Client: The target is a bacterial transcriptional regulator of the LuxR family.

Target sequence: MNRELHQLFSDTSDHVGSAPRIPVRDGSIALRLIDGRERGVLLQRIHTRRDGSVVVLLFDGSDRAQLTEFLENDPYNDVLAPQYRAIVDSVERRQHRSASVRPIASVADCYSELDVLALMRTVCATRGGTYALFHWLSMSATSPVAGGVIDTHVILAACPPNWLQVYERRVVTDPVLEYARSNVMPARGFESFGSSNGPWFAREAALYGLRSNVFLPANRGSDEGKVFGLLHVSSSEARPAGEDTIWQGQRELRGLAEELLDWPAIRFRRAAAAQYQLSDAERIVLQWIRRGGDATHAAADLALTQRQIYRLYKSIKIKMGRDDIRACARMASDAGLIDRVD

Starting minibinder sequence: SFFRNFYLQAAMFLSEEDLLLFIKNYDELEKLFDKFLKELREVRKENKGDEEAERKALEKIFEFFEKRFGYGIALAMYLYLRKKMAYERLREER

Structure prediction before any mutation:
């Protein structure tokens, strides 16, 4: 069952060929099952540019008509009709089933990207947004393309997916992404950046119902790898009124943008927590080790004997599958189970 | 860390099952990454920078990861190895 919804590449699918061909081509499409049959389908489309940068589109594949229209118009869907039609038909069958809806108040409460997309839609709608996109970007100082500094560009899209297909053709010239790289203040309209490309983005976006646009950068807390985010909230209502309405909510929308930037770290931390199942005391021990402390510091902090601390060391090493407590502390820190101190 | 930043990028497209598998095998995956990066550098040197030889080596590395760790981890490792080799080619051309 899950294998029929497994991710497909045109030349690299497990069930298609004897040897995968990893695309040097411009793109590939995949679907991900989220929580099996009852939670829905996240469409993931991976596109590798000729300069080696990666674009990942993530959107809710639950609407069959929307999914079909996207797939039929996608320039990277050159192999697909029978396999993708079967997947689309399978999605439609699942969407006729009732699902329990749990209230989601924050990104930290989301279990999947589908929850994240629903949260984005709900929060942005209360601020006059018809559509929302979140751009998560990793930049490289070592990009092989002069002027092209993006390594990985992920788009969580609660918008008409056909806009994404148009946007991608000119993404490297989008002045808003350059602005968001080094600026923290919200901005309004594609044309507010003095770029000759702004009018094209404004005009093309409007054709898909993105008639008012507000941009909220998120770049808190990462200088390694140059990670930043951009929340793009748009309205089908024309400027200036559509923009003014969204602008009134900018404080809350900036908060959402910063939470969304953390989503990958939230996923990684949850997976590590599930895998290792460290107790609170064990995390405190690892925190002391990470700070350069020892069993004496941990014993004092926990009000335990040193013998009891060494029992915690043994438990940690077993749970994490490592024979060096300092290696355990490094992994816990990397995974976000304890604070970084260096 | 450098490898953690790779994890964060990949976490956006790894399934929950792939992410748990990546966590479980983190130390082995790091060692394999370093090993294959070294092998790709040797392929480039031995073939005087022939891109076809390098591409074929990358495809075999993808197959290795896919058979052992599944498609999602294989894609993440392939993309990161390819990016590292592309960076090194650009640096050499300067």
């Amino acid at each position: 069952m899950n294998r029929e919804l497994h991710q497909l590449f045109s030349d690299t699918s497990d069930h298609v060929g004897s040897a995968p061909r990893i695309p040097v081509r411009d793109g590939s499409i995949a679907l991900r099952l989220i929580d099996g049959r009852e939670r829905g389908v996240l469409l993931q489309r991976i596109h590798t540019r000729r300069d080696g940068s990666v674009v990942v589109l993530l959107f809710d594949g639950s609407d069959r008509a929307q999914l079909t229209e996207f797939l039929e118009n996608d320039p990277y869907n050159d192999v697909l009709a029978p396999q993708y039609r079967a997947i689309v038909d399978s999605v439609e069958r699942r969407q006729h089933r009732s699902a329990s809806v749990r209230p989601i108040a924050s990104v930290a409460d989301c279990y999947s990207e589908l929850d994240v997309l629903a949260l984005m839609r709900t929060v942005c709608a209360t601020r006059g947004g018809t559509y929302a996109l979140f751009h998560w970007l990793s930049m490289s100082a070592t990009s092989p393309v002069a002027g092209g500094v993006i390594d990985t560009h992920v788009i969580l899209a609660a918008c008409p997916p056909n806009w994404l297909q148009v946007y991608e053709r000119r993404v490297v010239t989008d002045p808003v992404l350059e602005y968001a790289r080094s600026n923290v203040m919200p901005a309004r309209g594609f044309e507010s950046f003095g770029s000759s490309n702004g009018p094209w983005f404004a005009r093309e976006a409007a054709l898909y119902g993105l008639r008012s646009n507000v941009f909220l950068p998120a770049n808190r807390g990462s200088d390694e790898g140059k990670v930043f985010g951009l929340l793009h909230v748009s309205s089908s209502e024309a400027r200036p009124a559509g923009e003014d309405t969204i602008w009134q909510g900018q404080r809350e929308l900036r908060g959402l943008a910063e939470e969304l930037l953390d989503w990958p770290a939230i996923r990684f931390r949850r997976a590590a927590a599930a895998q290792y199942q460290l107790s609170d005391a064990e995390r405190i021990v690892l925190q002391w080790i990470r700070r350069g402390g020892d069993a004496t510091h941990a014993a004092a902090d926990l009000a335990l004997t040193q013998r009891q601390i060494y029992r915690l060391y043994k438990s940690i090493k077993i749970k994490m599958g490592r024979d060096d407590i300092r290696a355990c502390a490094r992994m816990a820190s990397d995974a976000g189970l304890i604070d970084r101190v260096d | 860390s450098f490898f953690r930043n790779f994890y964060l990028q990949a976490a956006m497209f790894l399934s929950e099952e792939d992410l748990l598998l990546f966590i479980k095998n983190y130390d082995e995956l790091e060692k394999l990454f370093d090993k294959f990066l070294k092998e790709l550098r040797e392929v480039r040197k031995e073939n005087k920078g022939d891109e076809e030889a390098e591409r074929k080596a990358l495809e075999k590395i993808f197959e290795f990861f896919e058979k052992r760790f599944g498609y999602g981890i294989a894609l993440a490792m392939y993309l990161y190895l390819r990016k590292k080799m592309a960076y090194e080619r650009l640096r050499e051309e300067r």

Consultant: All structures and binding changes here are computed predictions, not laboratory measurements.

Client: The first round is L14F. In a binder loop, the backbone of Leu14 hydrogen-bonds to target Arg32 and Arg267. What happens?

Consultant: Predicted binding is about the same, so the starting design remains the template, the best so far on which each round builds. The binder shifts, and Phe14 keeps only the bond to Arg267. A contact made through the backbone may depend little on the side chain.

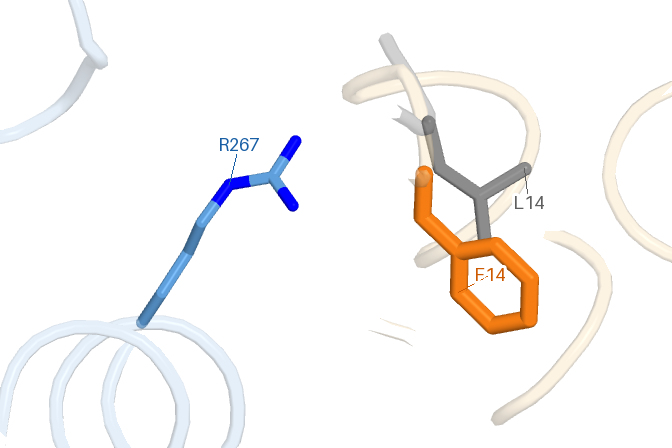
L14F beside target Arg267, with the old side chain in gray, the new in orange and target residues in blue. Here and below, any dashes link polar atoms that lie close in one sampled model; the description keeps to bonds found in a majority of the models.

Client: What about L75E? Leu75, on binder helix 4, only grazes target Ile46.

Consultant: It is predicted to stabilize the complex and enters the template. Glu75 forms a salt bridge with target Arg21 and hydrogen-bonds to the backbone and side chain of target Ser28. The binder repositions, bringing its Tyr71 against Arg21 too. A carboxylate probably satisfies polar partners that leucine cannot.

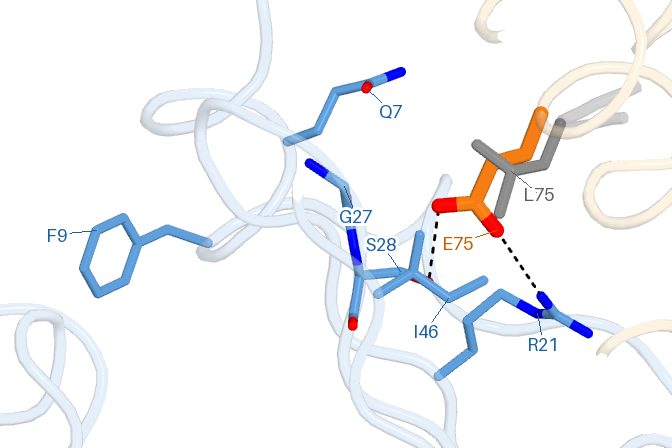
L75E with target Arg21, Ser28 and Ile46.

Client: And E59F/F62I, on binder helix 3? Glu59 has no lasting contact, while Phe62 rests on target Met1.

Consultant: A predicted loss, so the template stands. Phe59 lies against target Glu4, Leu5 and Leu8, and Ile62 against target Leu8 and Phe9, but binder Glu75 loses a hydrogen bond to target Ser28. The new packing may come at the expense of helix 4, though neither substitution can be blamed alone.

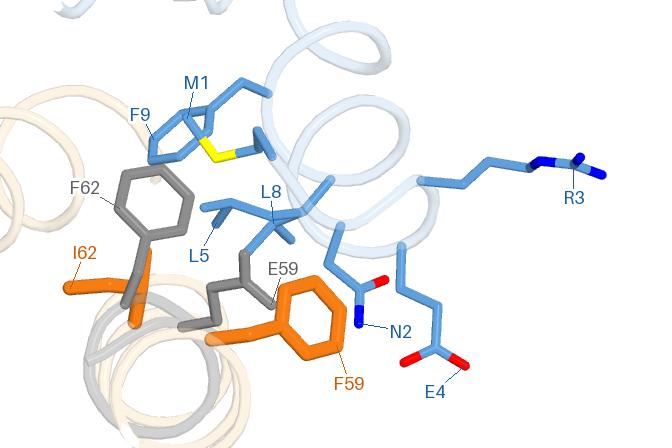
E59F/F62I near target Met1, Glu4, Leu5, Leu8 and Phe9.

Client: Next is E59N/E66T/Y78M, across helices 3 and 4. Of the old residues, only Glu66 reaches the target, brushing its Arg3.

Consultant: Predicted binding is much weaker, and all three are dropped. Asn59 and Thr66 find no steady partner, and Met78 only skims target Arg21. The binder moves, losing its Tyr71 packing and a Glu75 hydrogen bond. That may explain the loss, but which substitution causes it is unclear.

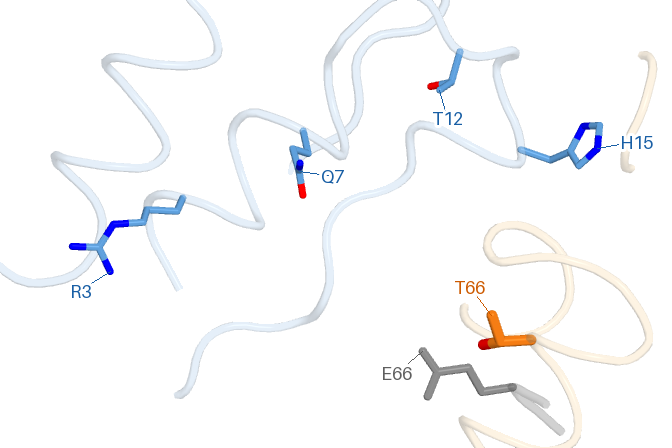
E66T with target Arg3, Gln7, Thr12 and His15.

Client: How does R55F fare? Arg55, on binder helix 3, has no regular partner on the target.

Consultant: It is predicted to impair binding and is not kept. Phe55 leans on target Arg25, which also pairs with binder Glu52, while binder Tyr87 loses its hydrogen bond to the backbone of target Ile150. Again, helix 3 may gain contacts at a cost to helix 4.

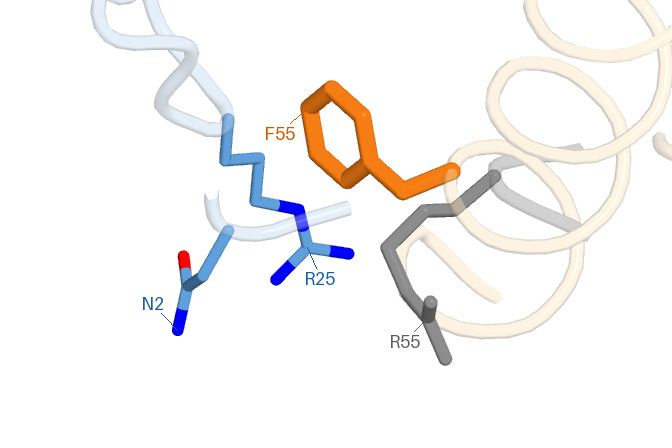
R55F beside target Asn2 and Arg25.

Client: Then E52H/Y80F. Binder Glu52, on helix 3, makes no steady contact. Tyr80, on helix 4, touches target Val54 and hydrogen-bonds to target Thr152.

Consultant: The pair gives a predicted gain and is carried forward. Neither His52 nor Phe80 engages the target consistently, so their contacts don't explain it. Elsewhere, some contacts go and others appear, including a hydrogen bond from binder Tyr7 to target Arg340.

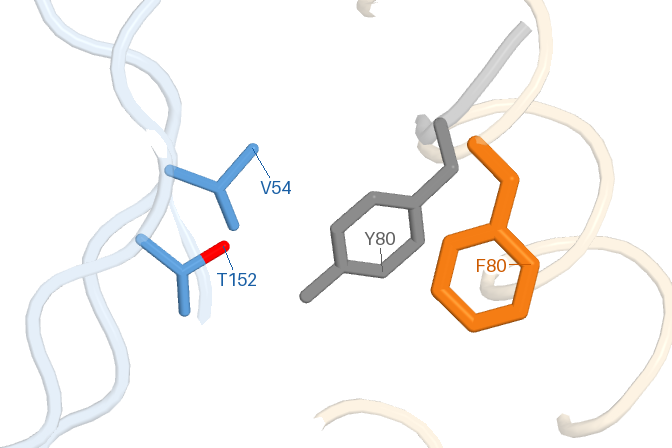
Y80F with target Val54 and Thr152.

Client: What of F13M/E42K/F80Y? Phe13, on binder helix 1, sits against target Val54, Val56 and Thr152, its backbone bonded to target Gln44. Binder Glu42, on helix 2, and Phe80 lack steady contacts.

Consultant: Predicted binding is stronger, and this becomes the template. Met13 settles on target Ile46, keeps the Gln44 bond and adds a backbone bond to target Arg21. Tyr80 regains its earlier contacts, while Lys42 finds no partner. Flexible methionine may let the backbone sit better, but the credit belongs to the set.

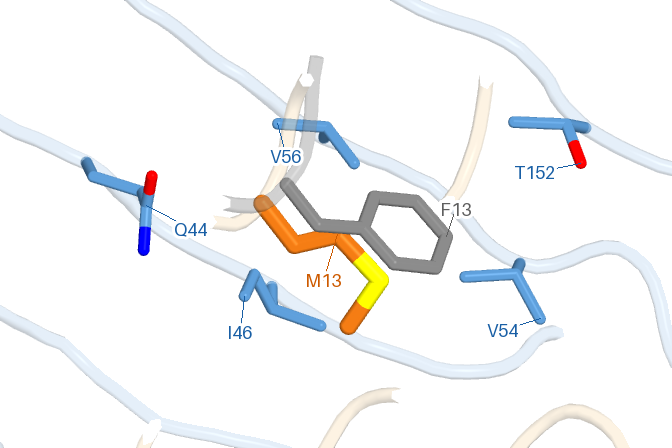
F13M among target Gln44, Ile46, Val54, Val56 and Thr152.

Client: And I23W? Ile23, on binder helix 2, nestles among target Phe268, Ala271, Ala272, Gln275 and Tyr276.

Consultant: It is predicted to destabilize the complex severely, so Ile23 stays. Trp23 keeps those neighbors, reaches target Met331 and Ala335, and hydrogen-bonds to the Phe268 backbone. However, binder Arg4 and Tyr7 lose packing against target Arg330 and Asp334, respectively. The bulky ring probably crowds the site and unseats part of helix 1.

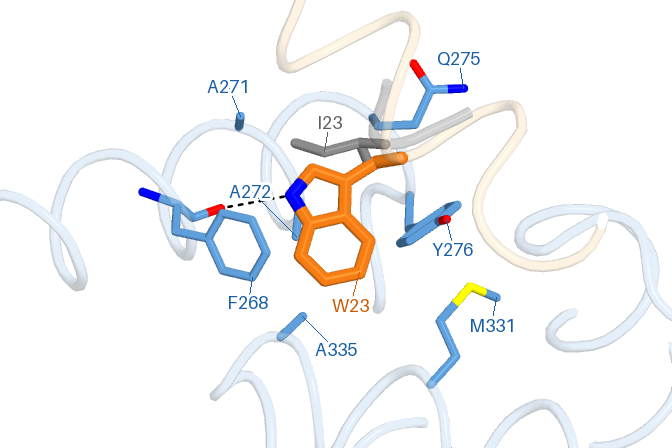
I23W among target Phe268, Ala271, Ala272, Tyr276, Met331 and Ala335.

Client: Now M13F/S15G/E75I. Binder Met13 touches target Ile46, and Glu75 bonds to target Arg21 and Ser28. Ser15, in the binder loop, lightly contacts target Arg21, Arg32 and Arg267.

Consultant: A large predicted loss, leaving the template unchanged. The binder shifts, with Phe13 against target Ile46, Val54 and Val56, and Gly15 hardly engaged. Ile75 meets target Ile22 but cannot make glutamate's polar bonds. Given the L75E result, that is a likely cause, although the other substitutions may contribute.

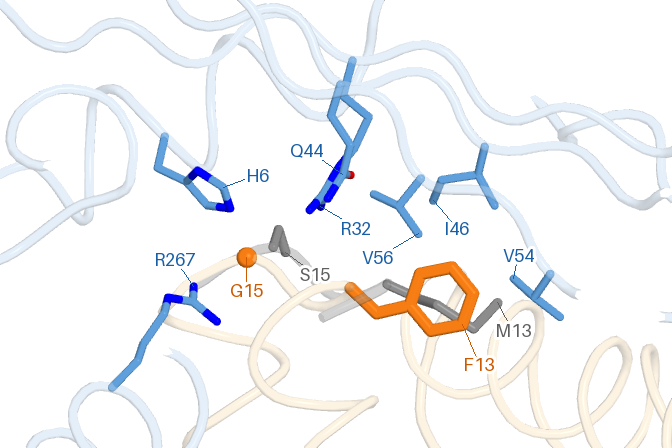
M13F/S15G with target Arg32, Gln44, Ile46, Val54, Val56 and Arg267.

Client: What does R4Q/E59H do? Arg4, on binder helix 1, forms a salt bridge with target Asp334 and lies against target Arg330, near the target's similarly charged Arg290 and Arg340. Binder Glu59 has no stable contact.

Consultant: Predicted binding is weaker, and neither is kept. Gln4 and His59 both lack steady partners. The salt bridge and packing plausibly outweigh the repulsion around Arg4, though R4Q is not tested alone.

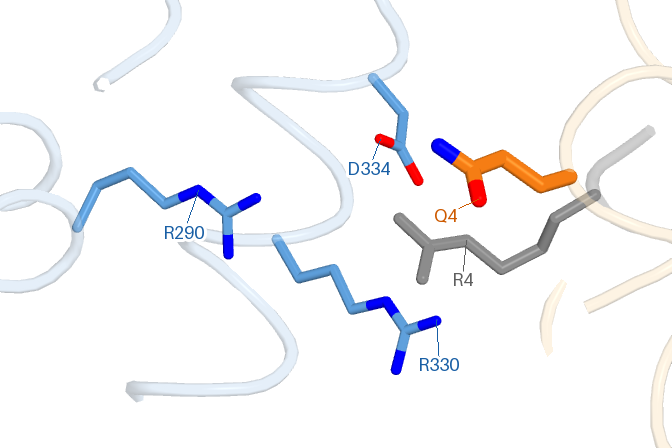
R4Q with target Arg290, Arg330 and Asp334.

Client: Consider Y7L/I23A/Y78K. Binder Tyr7 contacts target Phe268 and Asp334, hydrogen-bonding to the latter's backbone and to target Arg340. Ile23 occupies its site by target Ala271 and Ala272, and binder Tyr78 is unengaged.

Consultant: The set is predicted to impair binding greatly and is discarded. Leu7 retains only Phe268, Ala23 loses packing with target Ala271, Ala272 and Tyr276, and Lys78 adds no contact. Binder Arg4 also loses its salt bridge. Lost hydrogen bonds and an underfilled site could both matter.

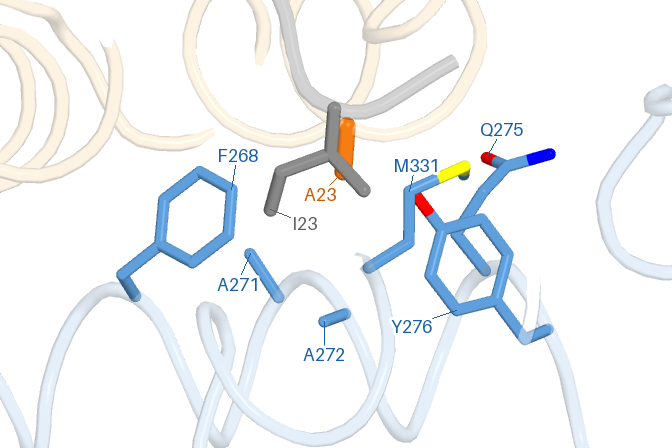
I23A among target Phe268, Ala271, Ala272, Gln275 and Tyr276.

Client: How about L20P? Leu20, on binder helix 2, rests on target Ala271.

Consultant: Predicted binding hardly changes, and the template keeps leucine. Pro20 trades that packing for a backbone hydrogen bond to target Gln275, and binder Asp27 gains a salt bridge with target Arg330. Proline often disrupts helices, but may be tolerated this near the start of one.

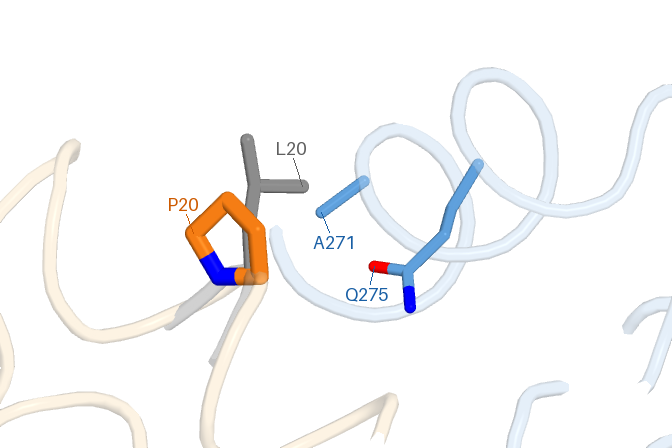
L20P beside target Ala271 and Gln275.

Client: And Y71L/R91E, on binder helix 4? Tyr71 lies against target Arg21 and Pro23, and Arg91 hydrogen-bonds to the backbone of target Thr142.

Consultant: The pair is predicted to be about neutral and is not adopted. Leu71 still meets Arg21, while Glu91 only brushes target Pro144. The lost contacts seem to contribute little.

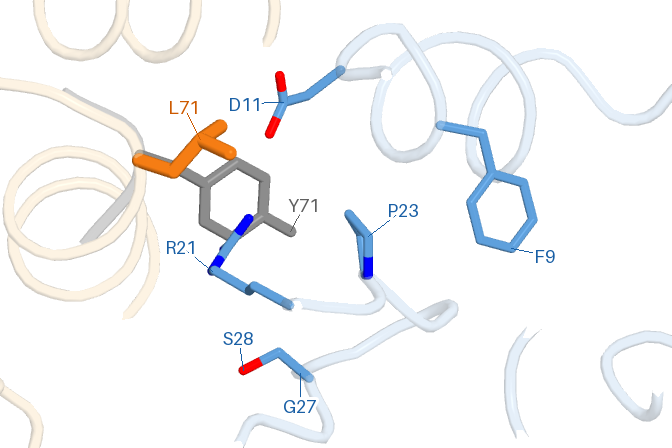
Y71L with target Phe9, Asp11, Arg21 and Pro23.

Client: What if Y71N replaces that same ring on target Arg21 and Pro23?

Consultant: There is no clear predicted gain or loss, so tyrosine remains. Asn71 scarcely reaches Arg21, suggesting that the ring's packing is dispensable.

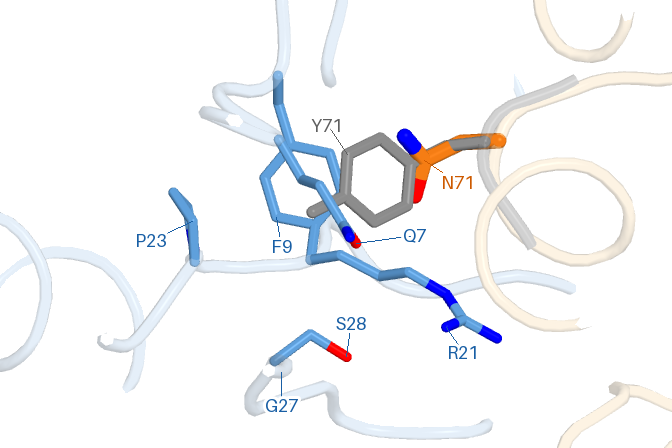
Y71N near target Arg21, Pro23 and Ser28.

Client: And Y71L alone, again replacing the tyrosine on target Arg21 and Pro23?

Consultant: Predicted binding stays level, and the template is unchanged. Leu71 makes only glancing contact with Arg21. This position appears to accept aromatic, aliphatic and small polar side chains alike.

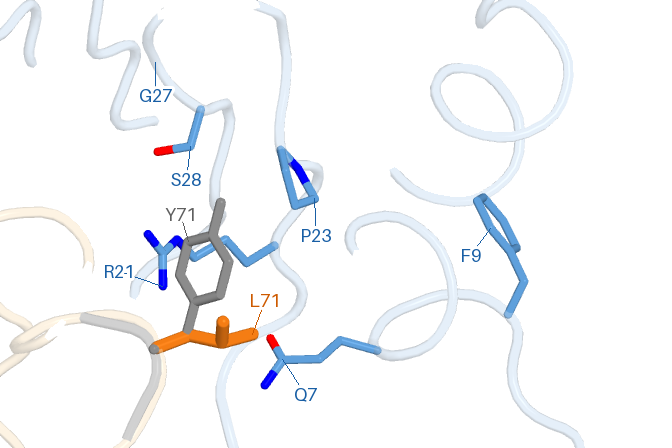
Y71L near target Gln7, Arg21 and Pro23.

Client: Which design is best overall?

Consultant: The template from round seven, whose predicted binding is far stronger than that of the start, with a confidently modelled interface. It carries F13M/E42K/E52H/L75E, position 80 having returned to tyrosine.

Its sequence: SFFRNFYLQAAMMLSEEDLLLFIKNYDELEKLFDKFLKELRKVRKENKGDEHAERKALEKIFEFFEKRFGYGIAEAMYLYLRKKMAYERLREER

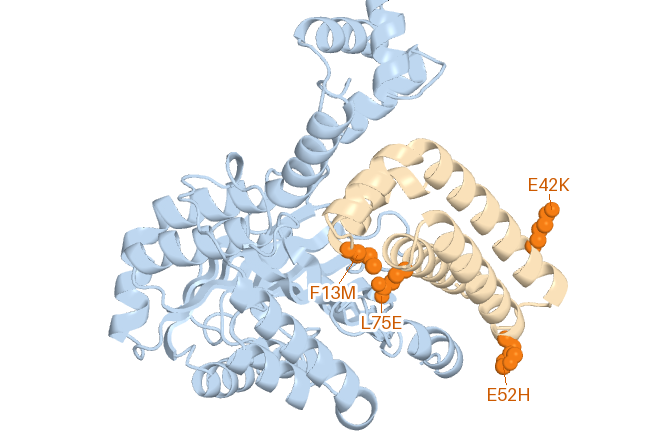
The whole final complex, with the target in pale blue, the binder in pale orange and side chains that differ from the start as orange spheres.

Client: So what does this target want from a binder?

Consultant: The predictions favor glutamate at binder position 75, facing target Arg21 and Ser28, the only gain traced to a single substitution. At binder position 23 they favor a medium-sized hydrophobic residue such as isoleucine, fitted between target Phe268 and Tyr276.

Less directly, combined substitutions support arginine at binder position 4 and a hydrogen-bonding aromatic at 7, both by target Asp334, and flexible methionine at 13 against target Ile46. The model also places binder Met12 on target Trp263 and pairs binder Asp27 and Lys83 with target Arg322 and Asp151, respectively, though no round tests them.

Binder positions 14, 20, 71 and 91 tolerate the changes tried. The predictions disfavor tryptophan at 23, and sets that shrink that residue or strip the polar bonds at 4, 7 or 75. They also disfavor the variants with new phenylalanines on helix 3, where extra contacts come with losses elsewhere.